Scientist: How does an antibody grip a surface where nonpolar side chains lie among charges, flexible amides and exposed backbone? That is the problem at this site on the FDX-ACB domain of the phenylalanine--tRNA ligase beta subunit from Anaplasma marginale.

The target is: HKYQPVKRDFAFVLDQGVQSQALVDVVGCIPGVAEVSVFDFYCGDNIPEGKVSIAVAVVMISKVGTMTESEIKDVSERIIALVAQKLGGELR

The starting Fv, numbered sequentially along each chain, is: VH: QVQLQHSGGGLEQPGGSLRISCAASGFTFSSYAMSWVRQAPGKGLQWVSTISVYDGKTHYADSVRGRFTVSRDTSKNMVYLQMNSLRVEDTALYYCVKERAVPEFWGQGTLVTVSS VL: DIQMTQSPATLSVSPGETVTLSCRASQSVKVFWAWYRHKAGQAPMILVSGILKHISGAPARFSGSGYGTEFTLTITSLQSEDFAVYYCLQHSSDSWTFGQGTKVEVK

Here is the predicted structure of the unmutated complex.
């Protein structure tokens, strides 16, 4: 079953040594996430020393119907939590 | 700075129970997954269990599922492994391990011996 | 479960040599791999990982490479403390798997 995908952007502040592929891999493992792509990488003003900002575009899709606002929120919260747990990343 | 202090090891008989503990300091305990890894005499490293930070989910190796329970107390910065229905093959040095990005900090381990 | 197979099982080398240890996963573990040195009487020490470019506190003579199913640990200019057992780890799923170990011993 194919339904309209939902696209959301997330930016995370991560330690400088964390590879962007690790962010893609962590987010991509979450149920409801179909695609993850990096579209921005920033280190500069307003980013703490030793950290970087990595932004990802996330495509969410459901197998069973059009995603509700509640389901989008649930997937989004799981993304934020798992990036924090696995990579020490904080939503920007 | 990170410290993982073990307690609760010792000798038990097959079929007995034992709880081992790991006290954490030097980091924000609620932000990290905690794992147990063991090494039996003459054997390699074997993962035992993990407790996730964000939802408290627990995972177990097949060899201990149903017998061991991992838990944590975030107010005391403690992680526990309750070991029931102990078997001789559970004899090992048990490590607690802190994971954020990688499983990087290990305690010095506590010895559990199961023999009749 | 994902199997992790290390080679060689044992390696006899002299101090100062450069060696490469190998690990193969039965299925892709993506970036979620690491290598440890384990000396008798001590806790395992993480050396390299797929997630972090560098591990704080790990000696610079250790370098790791790989993604997916094939991973290596290279040790340049072996030191006396490097004669130990080395383990690879996958931590990509709900479970972890260590390889069976590679013993590096003096020739």
């Amino acid at each position: 079953h194919k339904y309209q995908p939902v696209k959301r952007d997330f930016a995370f502040v991560l330690d400088q040594g964390v590879q962007s592929q690790a962010l893609v891999d962590v987010v991509g493992c979450i149920p409801g996430v179909a695609e993850v792509s990096v579209f921005d990488f920033y280190c500069g003003d307003n980013i703490p020393e030793g950290k970087v900002s990595i932004a990802v575009a996330v495509v969410m899709i459901s197998k069973v119907g059009t995603m509700t606002e509640s389901e989008i929120k649930d997937v989004s919260e799981r993304i934020i939590a798992l990036v924090a747990q696995k990579l020490g990343g904080e939503l920007r | 700075q990170v410290q993982l202090q073990h307690s609760g090891g010792g000798l038990e008989q097959p079929g007995g129970s034992l709880r081992i503990s790991c006290a954490a300091s030097g980091f924000t305990f609620s932000s990290y997954a905690m794992s147990w890894v063991r090494q039996a005499p003459g054997k390699g490293l074997q993962w035992v269990s993990t407790i996730s930070v964000y939802d408290g989910k627990t995972h177990y190796a097949d060899s201990v599922r149903g017998r061991f329970t991992v838990s944590r107390d975030t107010s005391k910065n403690m992680v526990y492994l309750q070991m029931n229905s102990l078997r001789v093959e559970d004899t090992a040095l048990y490590y607690c391990v802190k994971e954020r990005a990688v499983p990087e900090f290990w305690g010095q381990g506590t010895l559990v011996t199961v023999s009749s | 479960d994902i199997q992790m197979t290390q080679s060689p099982a044992t390696l006899s080398v002299s101090p100062g040599e450069t060696v490469t240890l190998s690990c193969r996963a039965s299925q892709s573990v993506k970036v979620f791999w690491a290598w440890y040195r384990h000396k008798a009487g001590q806790a395992p020490m993480i050396l390299v990982s797929g997630i972090l470019k560098h591990i704080s506190g790990a000696p610079a003579r250790f370098s790791g490479s790989g993604y997916g199913t094939e991973f290596t640990l290279t040790i340049t200019s072996l030191q006396s403390e490097d004669f130990a057992v080395y383990y690879c780890l996958q931590h990509s799923s709900d479970s972890w798997t260590f390889g069976q170990g590679t013993k590096v011993e003096v020739k």

Colleague: Every structure and effect here is computed by modelling the interface, and none is measured. The heavy chain meets the target around A81 to G88, where a helix ends. The light chain covers the target's G17 to Q19 loop and the helix carrying A22 and D25.

Scientist: Heavy-chain R100, in CDR-H3, rests against target G88. Any predicted binding penalty from R100N?

Colleague: None, and no bonus either, so the parent stays. Asparagine only brushes target Q85, K86 and G88, which suggests that arginine's length and charge are dispensable.

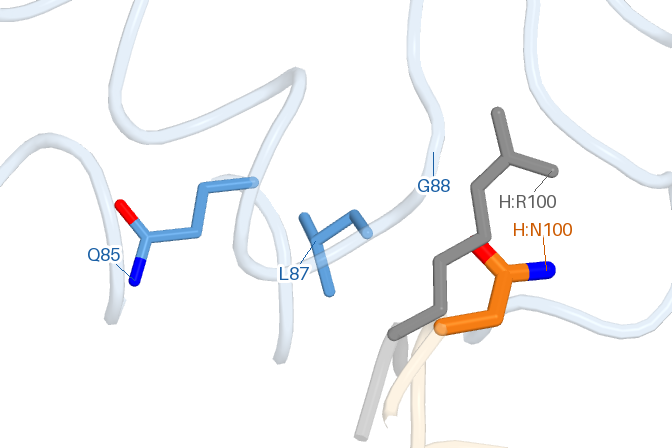
Heavy-chain R100N beside target Q85, L87 and G88, with the old side chain gray, the new one orange and target residues blue. These views use one predicted model apiece and draw its polar contacts as dashes; a bond that most other predictions lack is treated as absent in the text.

Scientist: Take the same arginine by target G88 and classify heavy-chain R100T: predicted to be affinity-enhancing, affinity-reducing or neutral?

Colleague: Affinity-reducing. Threonine grazes target K86, and heavy-chain S52 loses its hydrogen bond to target Q85. Since asparagine is tolerated, branching close to the backbone may be what disturbs the loop.

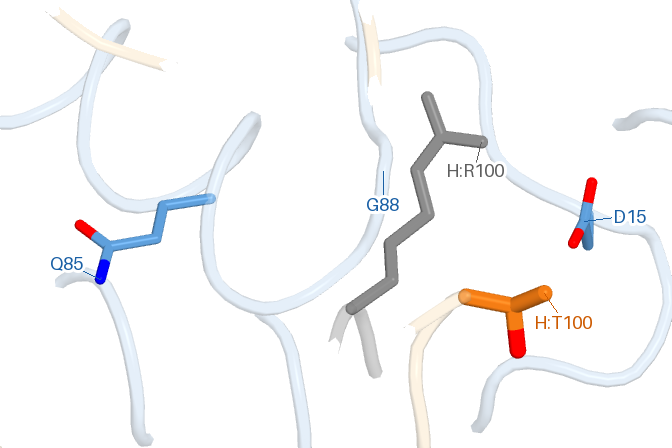
Heavy-chain R100T with target D15, Q85 and G88.

Scientist: Heavy-chain Y54, in CDR-H2, lies against target A81 and Q85. Is Y54S expected to bind worse?

Colleague: Yes, worse. Serine makes no lasting contact, probably because it is too small to cover the helix surface as the ring does.

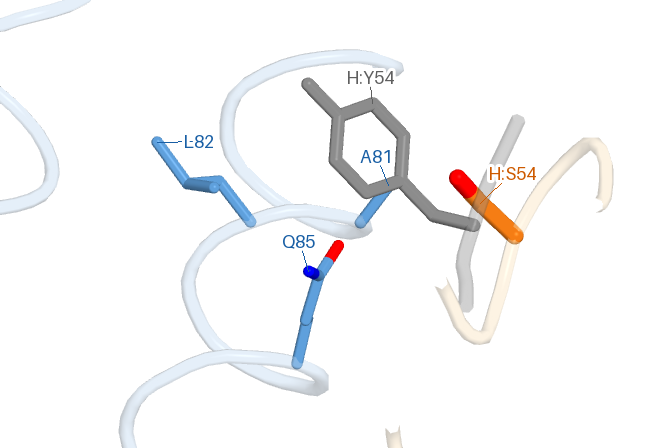
Heavy-chain Y54S with target A81, L82 and Q85.

Scientist: Light-chain G50, in CDR-L2, hydrogen-bonds through its backbone to target Q19. Any predicted penalty from G50D?

Colleague: Yes, a large one. The mutant has no reliable placement on the target, so there are no contacts to read. Such a close backbone approach may leave no room for a charged side chain.

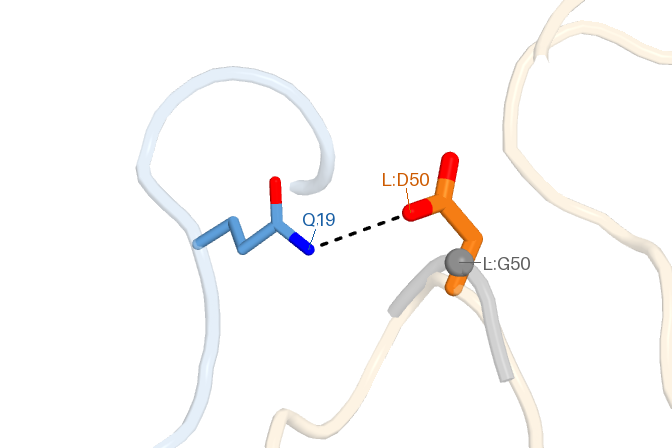
Light-chain G50D with target Q19.

Scientist: Light-chain K53 pairs backbone to backbone with target G17. How do the predictions classify K53A?

Colleague: Neutral, and the parent is unchanged. Alanine keeps that hydrogen bond, although heavy-chain Y54 slips off target Q85. The backbone seems to do the work at this position.

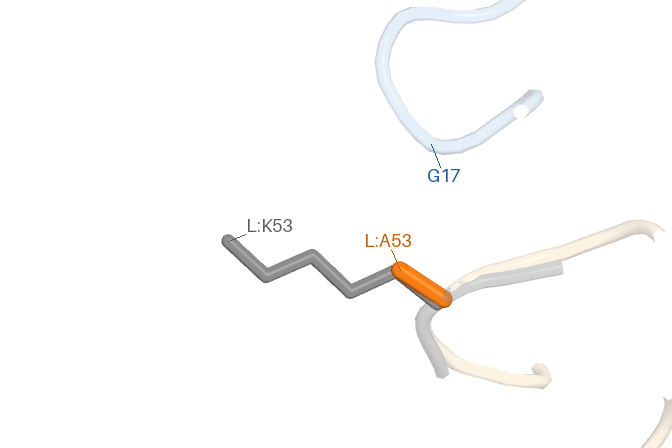
Light-chain K53A with target G17.

Scientist: Heavy-chain V53 touches target Q85, and light-chain L52 touches target V18. Is heavy-chain V53W + light-chain L52P expected to bind worse?

Colleague: Yes, worse. Tryptophan finds no stable contact, proline lies against target G17 and V18, and the antibody shifts. Target Q85 trades heavy-chain S52 and Y54 for A33 and E99, while heavy-chain K57 nears the like-charged target R78. Either the bulky ring or the rigid proline could be responsible.

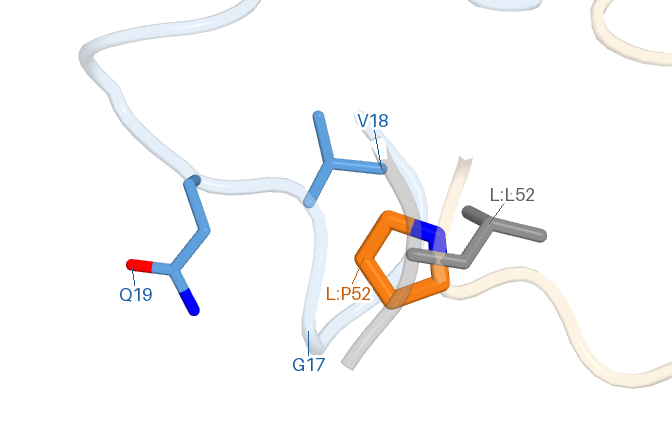
Light-chain L52P with target G17, V18 and Q19.

Scientist: Heavy-chain Y54 covers target A81 and Q85, and heavy-chain R100 meets target G88. Any predicted penalty from Y54N + R100S?

Colleague: Yes, a heavy one. Asparagine hydrogen-bonds to the backbone of target A81, serine skims target Q85 to G88, and heavy-chain S52 loses its bond to Q85. A new hydrogen bond apparently cannot replace the lost packing, though I cannot divide the blame between the mutations.

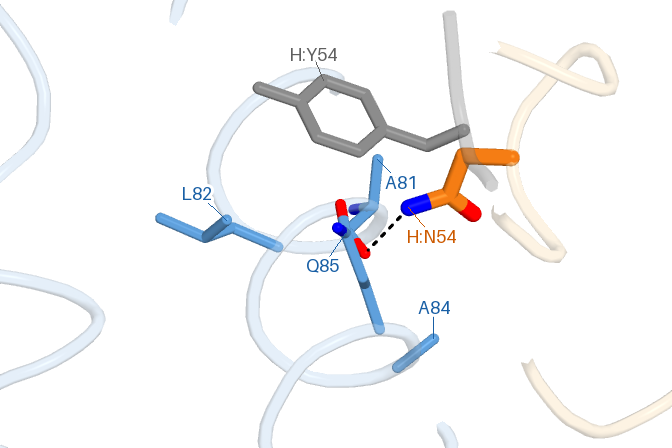
Heavy-chain Y54N with target A81, L82, A84 and Q85.

Scientist: Light-chain I51 pairs with the backbone of target Q19 and nestles against target A22 and L87. Which predicted class does I51K fall into?

Colleague: Affinity-reducing. Lysine keeps those contacts and even adds a hydrogen bond to the backbone of target K86, so the contacts alone do not explain it. Putting a charge in a nonpolar spot may cost more than that bond returns.

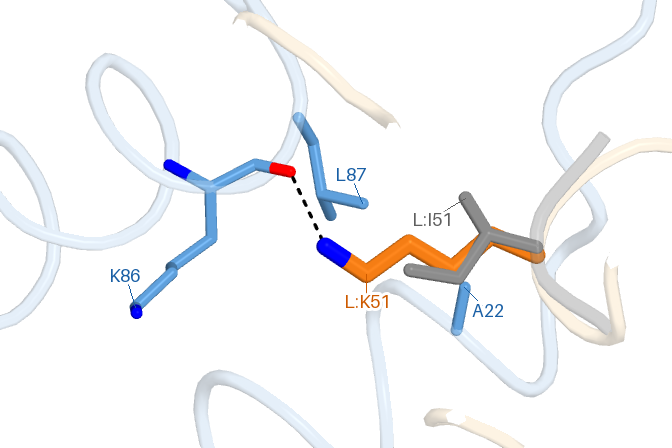
Light-chain I51K with target A22, K86 and L87.

Scientist: Heavy-chain E99 forms a salt bridge with target K86, and light-chain L52 sits against target V18. Is heavy-chain E99R + light-chain L52F expected to bind worse?

Colleague: Yes, far worse, with no trustworthy binding arrangement. Replacing an acid with a positive charge opposite a lysine is a plausible cause, but phenylalanine could also crowd the target loop.

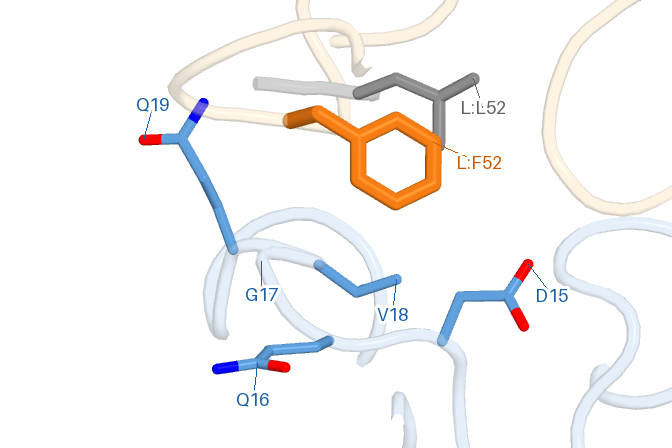
Light-chain L52F with the target stretch from D15 to Q19.

Scientist: Heavy-chain S52, in CDR-H2, hydrogen-bonds to target Q85. Any predicted penalty from S52Y?

Colleague: None; it's a bonus, and this mutant becomes the parent. The ring lies against target Q85, which parts from heavy-chain Y54 and gains a hydrogen bond with heavy-chain D55. The ring probably supplies surface that serine cannot, while a neighbor satisfies the glutamine's polar needs.

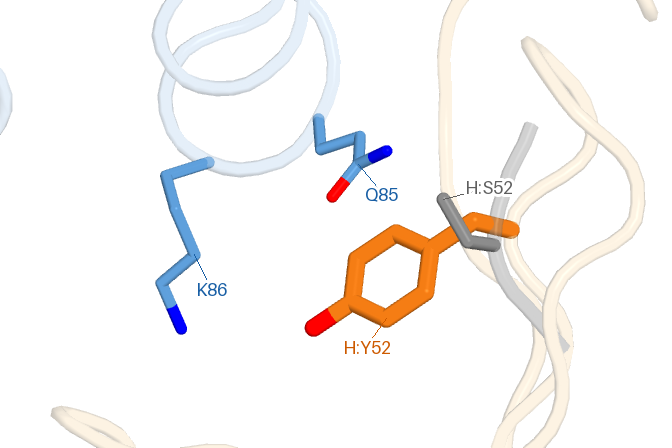
Heavy-chain S52Y with target Q85 and K86, the old binder laid onto the new pose.

Scientist: Now heavy-chain Y52 leans on target Q85, and light-chain S93, in CDR-L3, just reaches target K86. Classify heavy-chain Y52F + light-chain S93N by predicted affinity.

Colleague: Affinity-enhancing, and both mutations carry forward. Phenylalanine contacts target L82, Q85 and K86, and asparagine also reaches L82. Heavy-chain Y54 returns to Q85, and the backbones of Y54 and D55 hydrogen-bond to that glutamine. Shedding the hydroxyl may let the ring settle closer, but neither mutation can take sole credit.

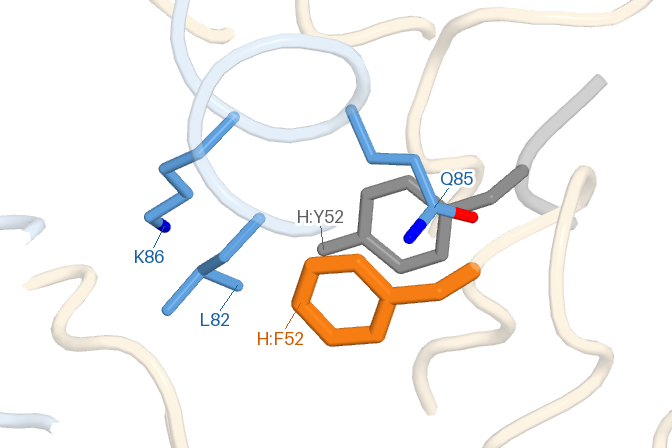
Heavy-chain Y52F with target L82, Q85 and K86.

Scientist: In this parent, heavy-chain A101 pairs with the backbone of target K86, and light-chain K30, in CDR-L1, touches target D25 and C29. Is heavy-chain A101P + light-chain K30L expected to bind worse?

Colleague: Yes, much worse. Proline meets target L87 without the backbone pairing, and leucine retains only target D25. The backbones of heavy-chain Y54 and D55 also release target Q85. Proline has no amide hydrogen to donate, and leucine has no charge to complement an aspartate, so both could contribute.

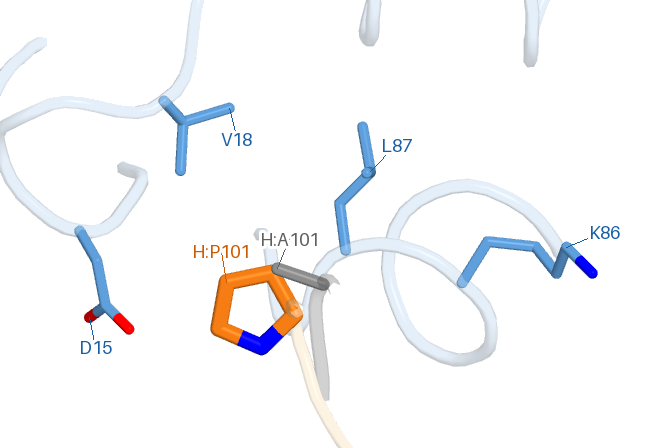
Heavy-chain A101P with target D15, V18, K86 and L87.

Scientist: Heavy-chain F52 spans target L82, Q85 and K86, while light-chain L52 touches target G17 and V18. Any predicted penalty from heavy-chain F52T + light-chain L52S?

Colleague: Yes, a penalty. Threonine reaches only target Q85, and serine hardly meets the target loop. The heavy-chain D55 backbone loses its bond to Q85, and light-chain Y67 loses its bond to target Q21. Both mutations shrink a nonpolar side chain, so lost packing at either place is a likely reason.

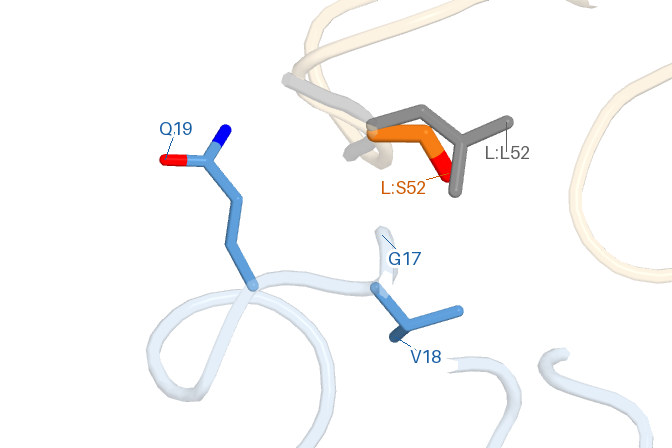
Light-chain L52S with target G17, V18 and Q19.

Scientist: Heavy-chain Y54 holds target Q85 by packing and a backbone hydrogen bond. Heavy-chain R100 now forms a salt bridge with target D15, but also sits near the positive target K51. What is the predicted class of Y54F + R100L?

Colleague: Neutral, so the parent stays. Phenylalanine only grazes target Q85, leucine rests against target G88, and heavy-chain D55 loses its backbone bond to Q85. Removing arginine removes both an attraction and a repulsion, which may cancel. The two mutations could also offset each other.

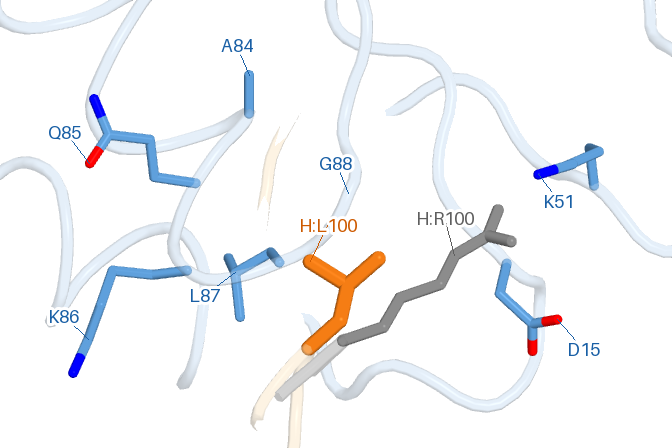
Heavy-chain R100L with target D15, K51 and A84 to G88.

Scientist: Light-chain N93 touches target L82. Is N93P expected to bind worse?

Colleague: No, better, and it becomes the parent. Proline contacts target C29, L82 and K86, and light-chain F32 takes over from K30 against C29. A compact nonpolar ring probably suits this patch between the helices, and it may also steady CDR-L3.

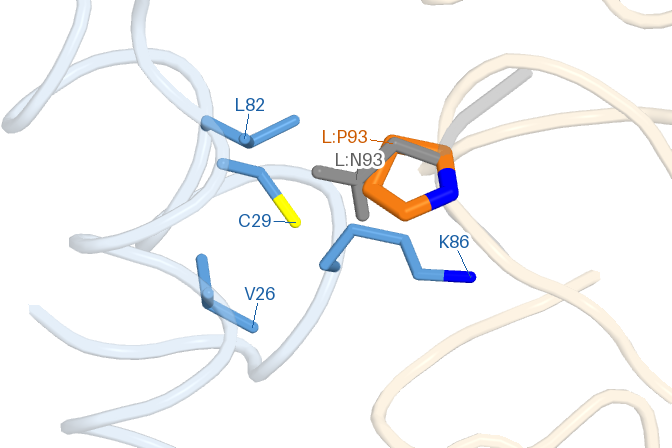
Light-chain N93P with target V26, C29, L82 and K86.

Scientist: Light-chain V31 touches target A22 and D25, with a backbone hydrogen bond to D25, and light-chain L52 contacts target V18. Any predicted penalty from V31L + L52P?

Colleague: Yes, a large one. The new leucine keeps only target A22, proline meets target G17 and V18, and the antibody moves. Heavy-chain A33, V53 and Y54 lose their backbone bonds to target Q85. Both mutants containing L52P shift, which casts suspicion on that proline, but it never appears alone.

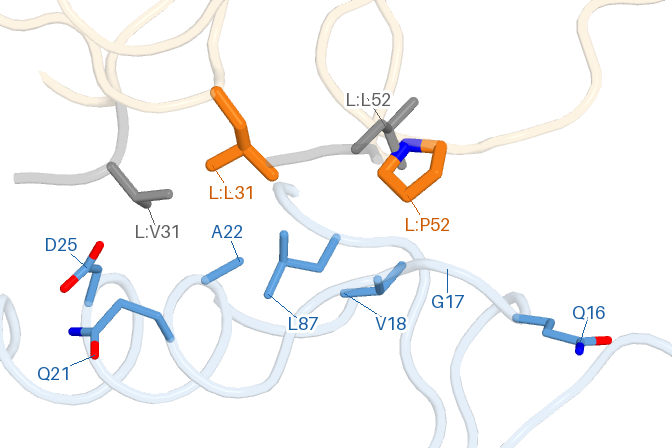
Light-chain V31L + L52P with target Q16, G17, V18, Q21, A22, D25 and L87.

Scientist: Light-chain K30 lies against target D25. How do the predictions classify K30G?

Colleague: Affinity-reducing. Glycine scarcely reaches D25, and although light-chain V31 gains target Q21, heavy-chain A33 loses its backbone pairing with target Q85. Lysine probably offers both packing and a favorable charge near the aspartate, and glycine may loosen the loop.

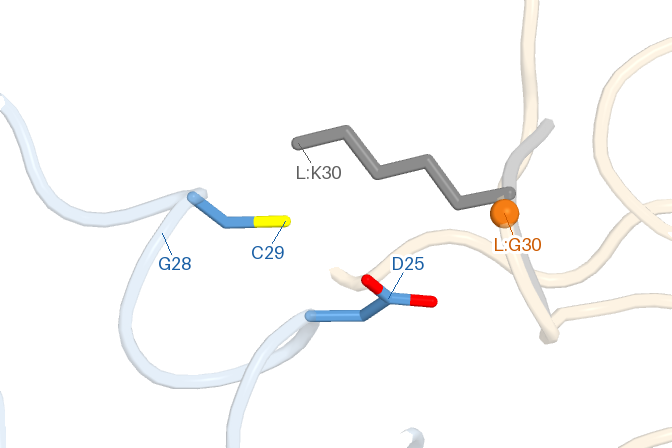
Light-chain K30G with target D25, G28 and C29.

Scientist: Which design comes out best overall?

Colleague: The one carrying heavy-chain S52F + light-chain S93P relative to the start. It is predicted to bind far better, with a confidently modelled interface.

Its sequence is: VH: QVQLQHSGGGLEQPGGSLRISCAASGFTFSSYAMSWVRQAPGKGLQWVSTIFVYDGKTHYADSVRGRFTVSRDTSKNMVYLQMNSLRVEDTALYYCVKERAVPEFWGQGTLVTVSS VL: DIQMTQSPATLSVSPGETVTLSCRASQSVKVFWAWYRHKAGQAPMILVSGILKHISGAPARFSGSGYGTEFTLTITSLQSEDFAVYYCLQHSPDSWTFGQGTKVEVK

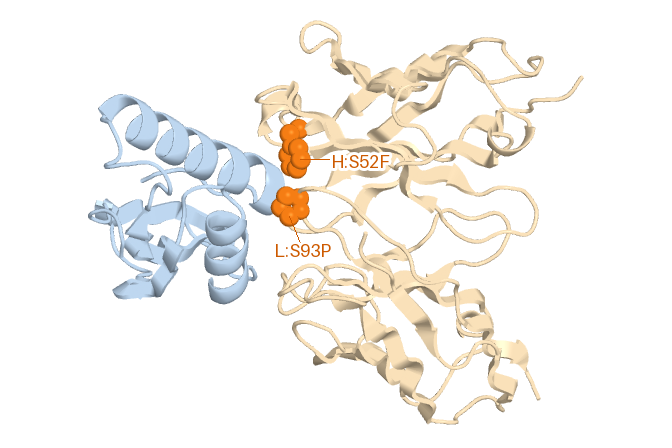
The whole final complex, with the target pale blue, the binder pale orange and side chains that differ from the start as orange spheres.

Scientist: So what does this target want from a binder?

Colleague: The predictions favor ring-shaped side chains around target L82, Q85 and K86: an aromatic at heavy-chain 52, another at heavy-chain 54, and proline at light-chain 93. Polar partners complete that grip. The heavy-chain backbone at 33 and 53 to 55 bonds to target Q85, while acidic heavy-chain E99, the heavy-chain A101 backbone and light-chain H91 hold target K86.

Along the rest of the site, they favor keeping light-chain G50 small, I51 and L52 aliphatic, and K30, V31, F32 and Y67 around target D25. Light-chain 53 seems to need mainly its backbone, and heavy-chain 100 accepts some replacements, though threonine fares poorly.

They argue against charges at light-chain 50 or 51, small polar residues at heavy-chain 54, and glycine at light-chain 30. Charge reversal at heavy-chain 99 and proline at heavy-chain 101 or light-chain 52 also look risky, though that evidence comes only from paired mutations.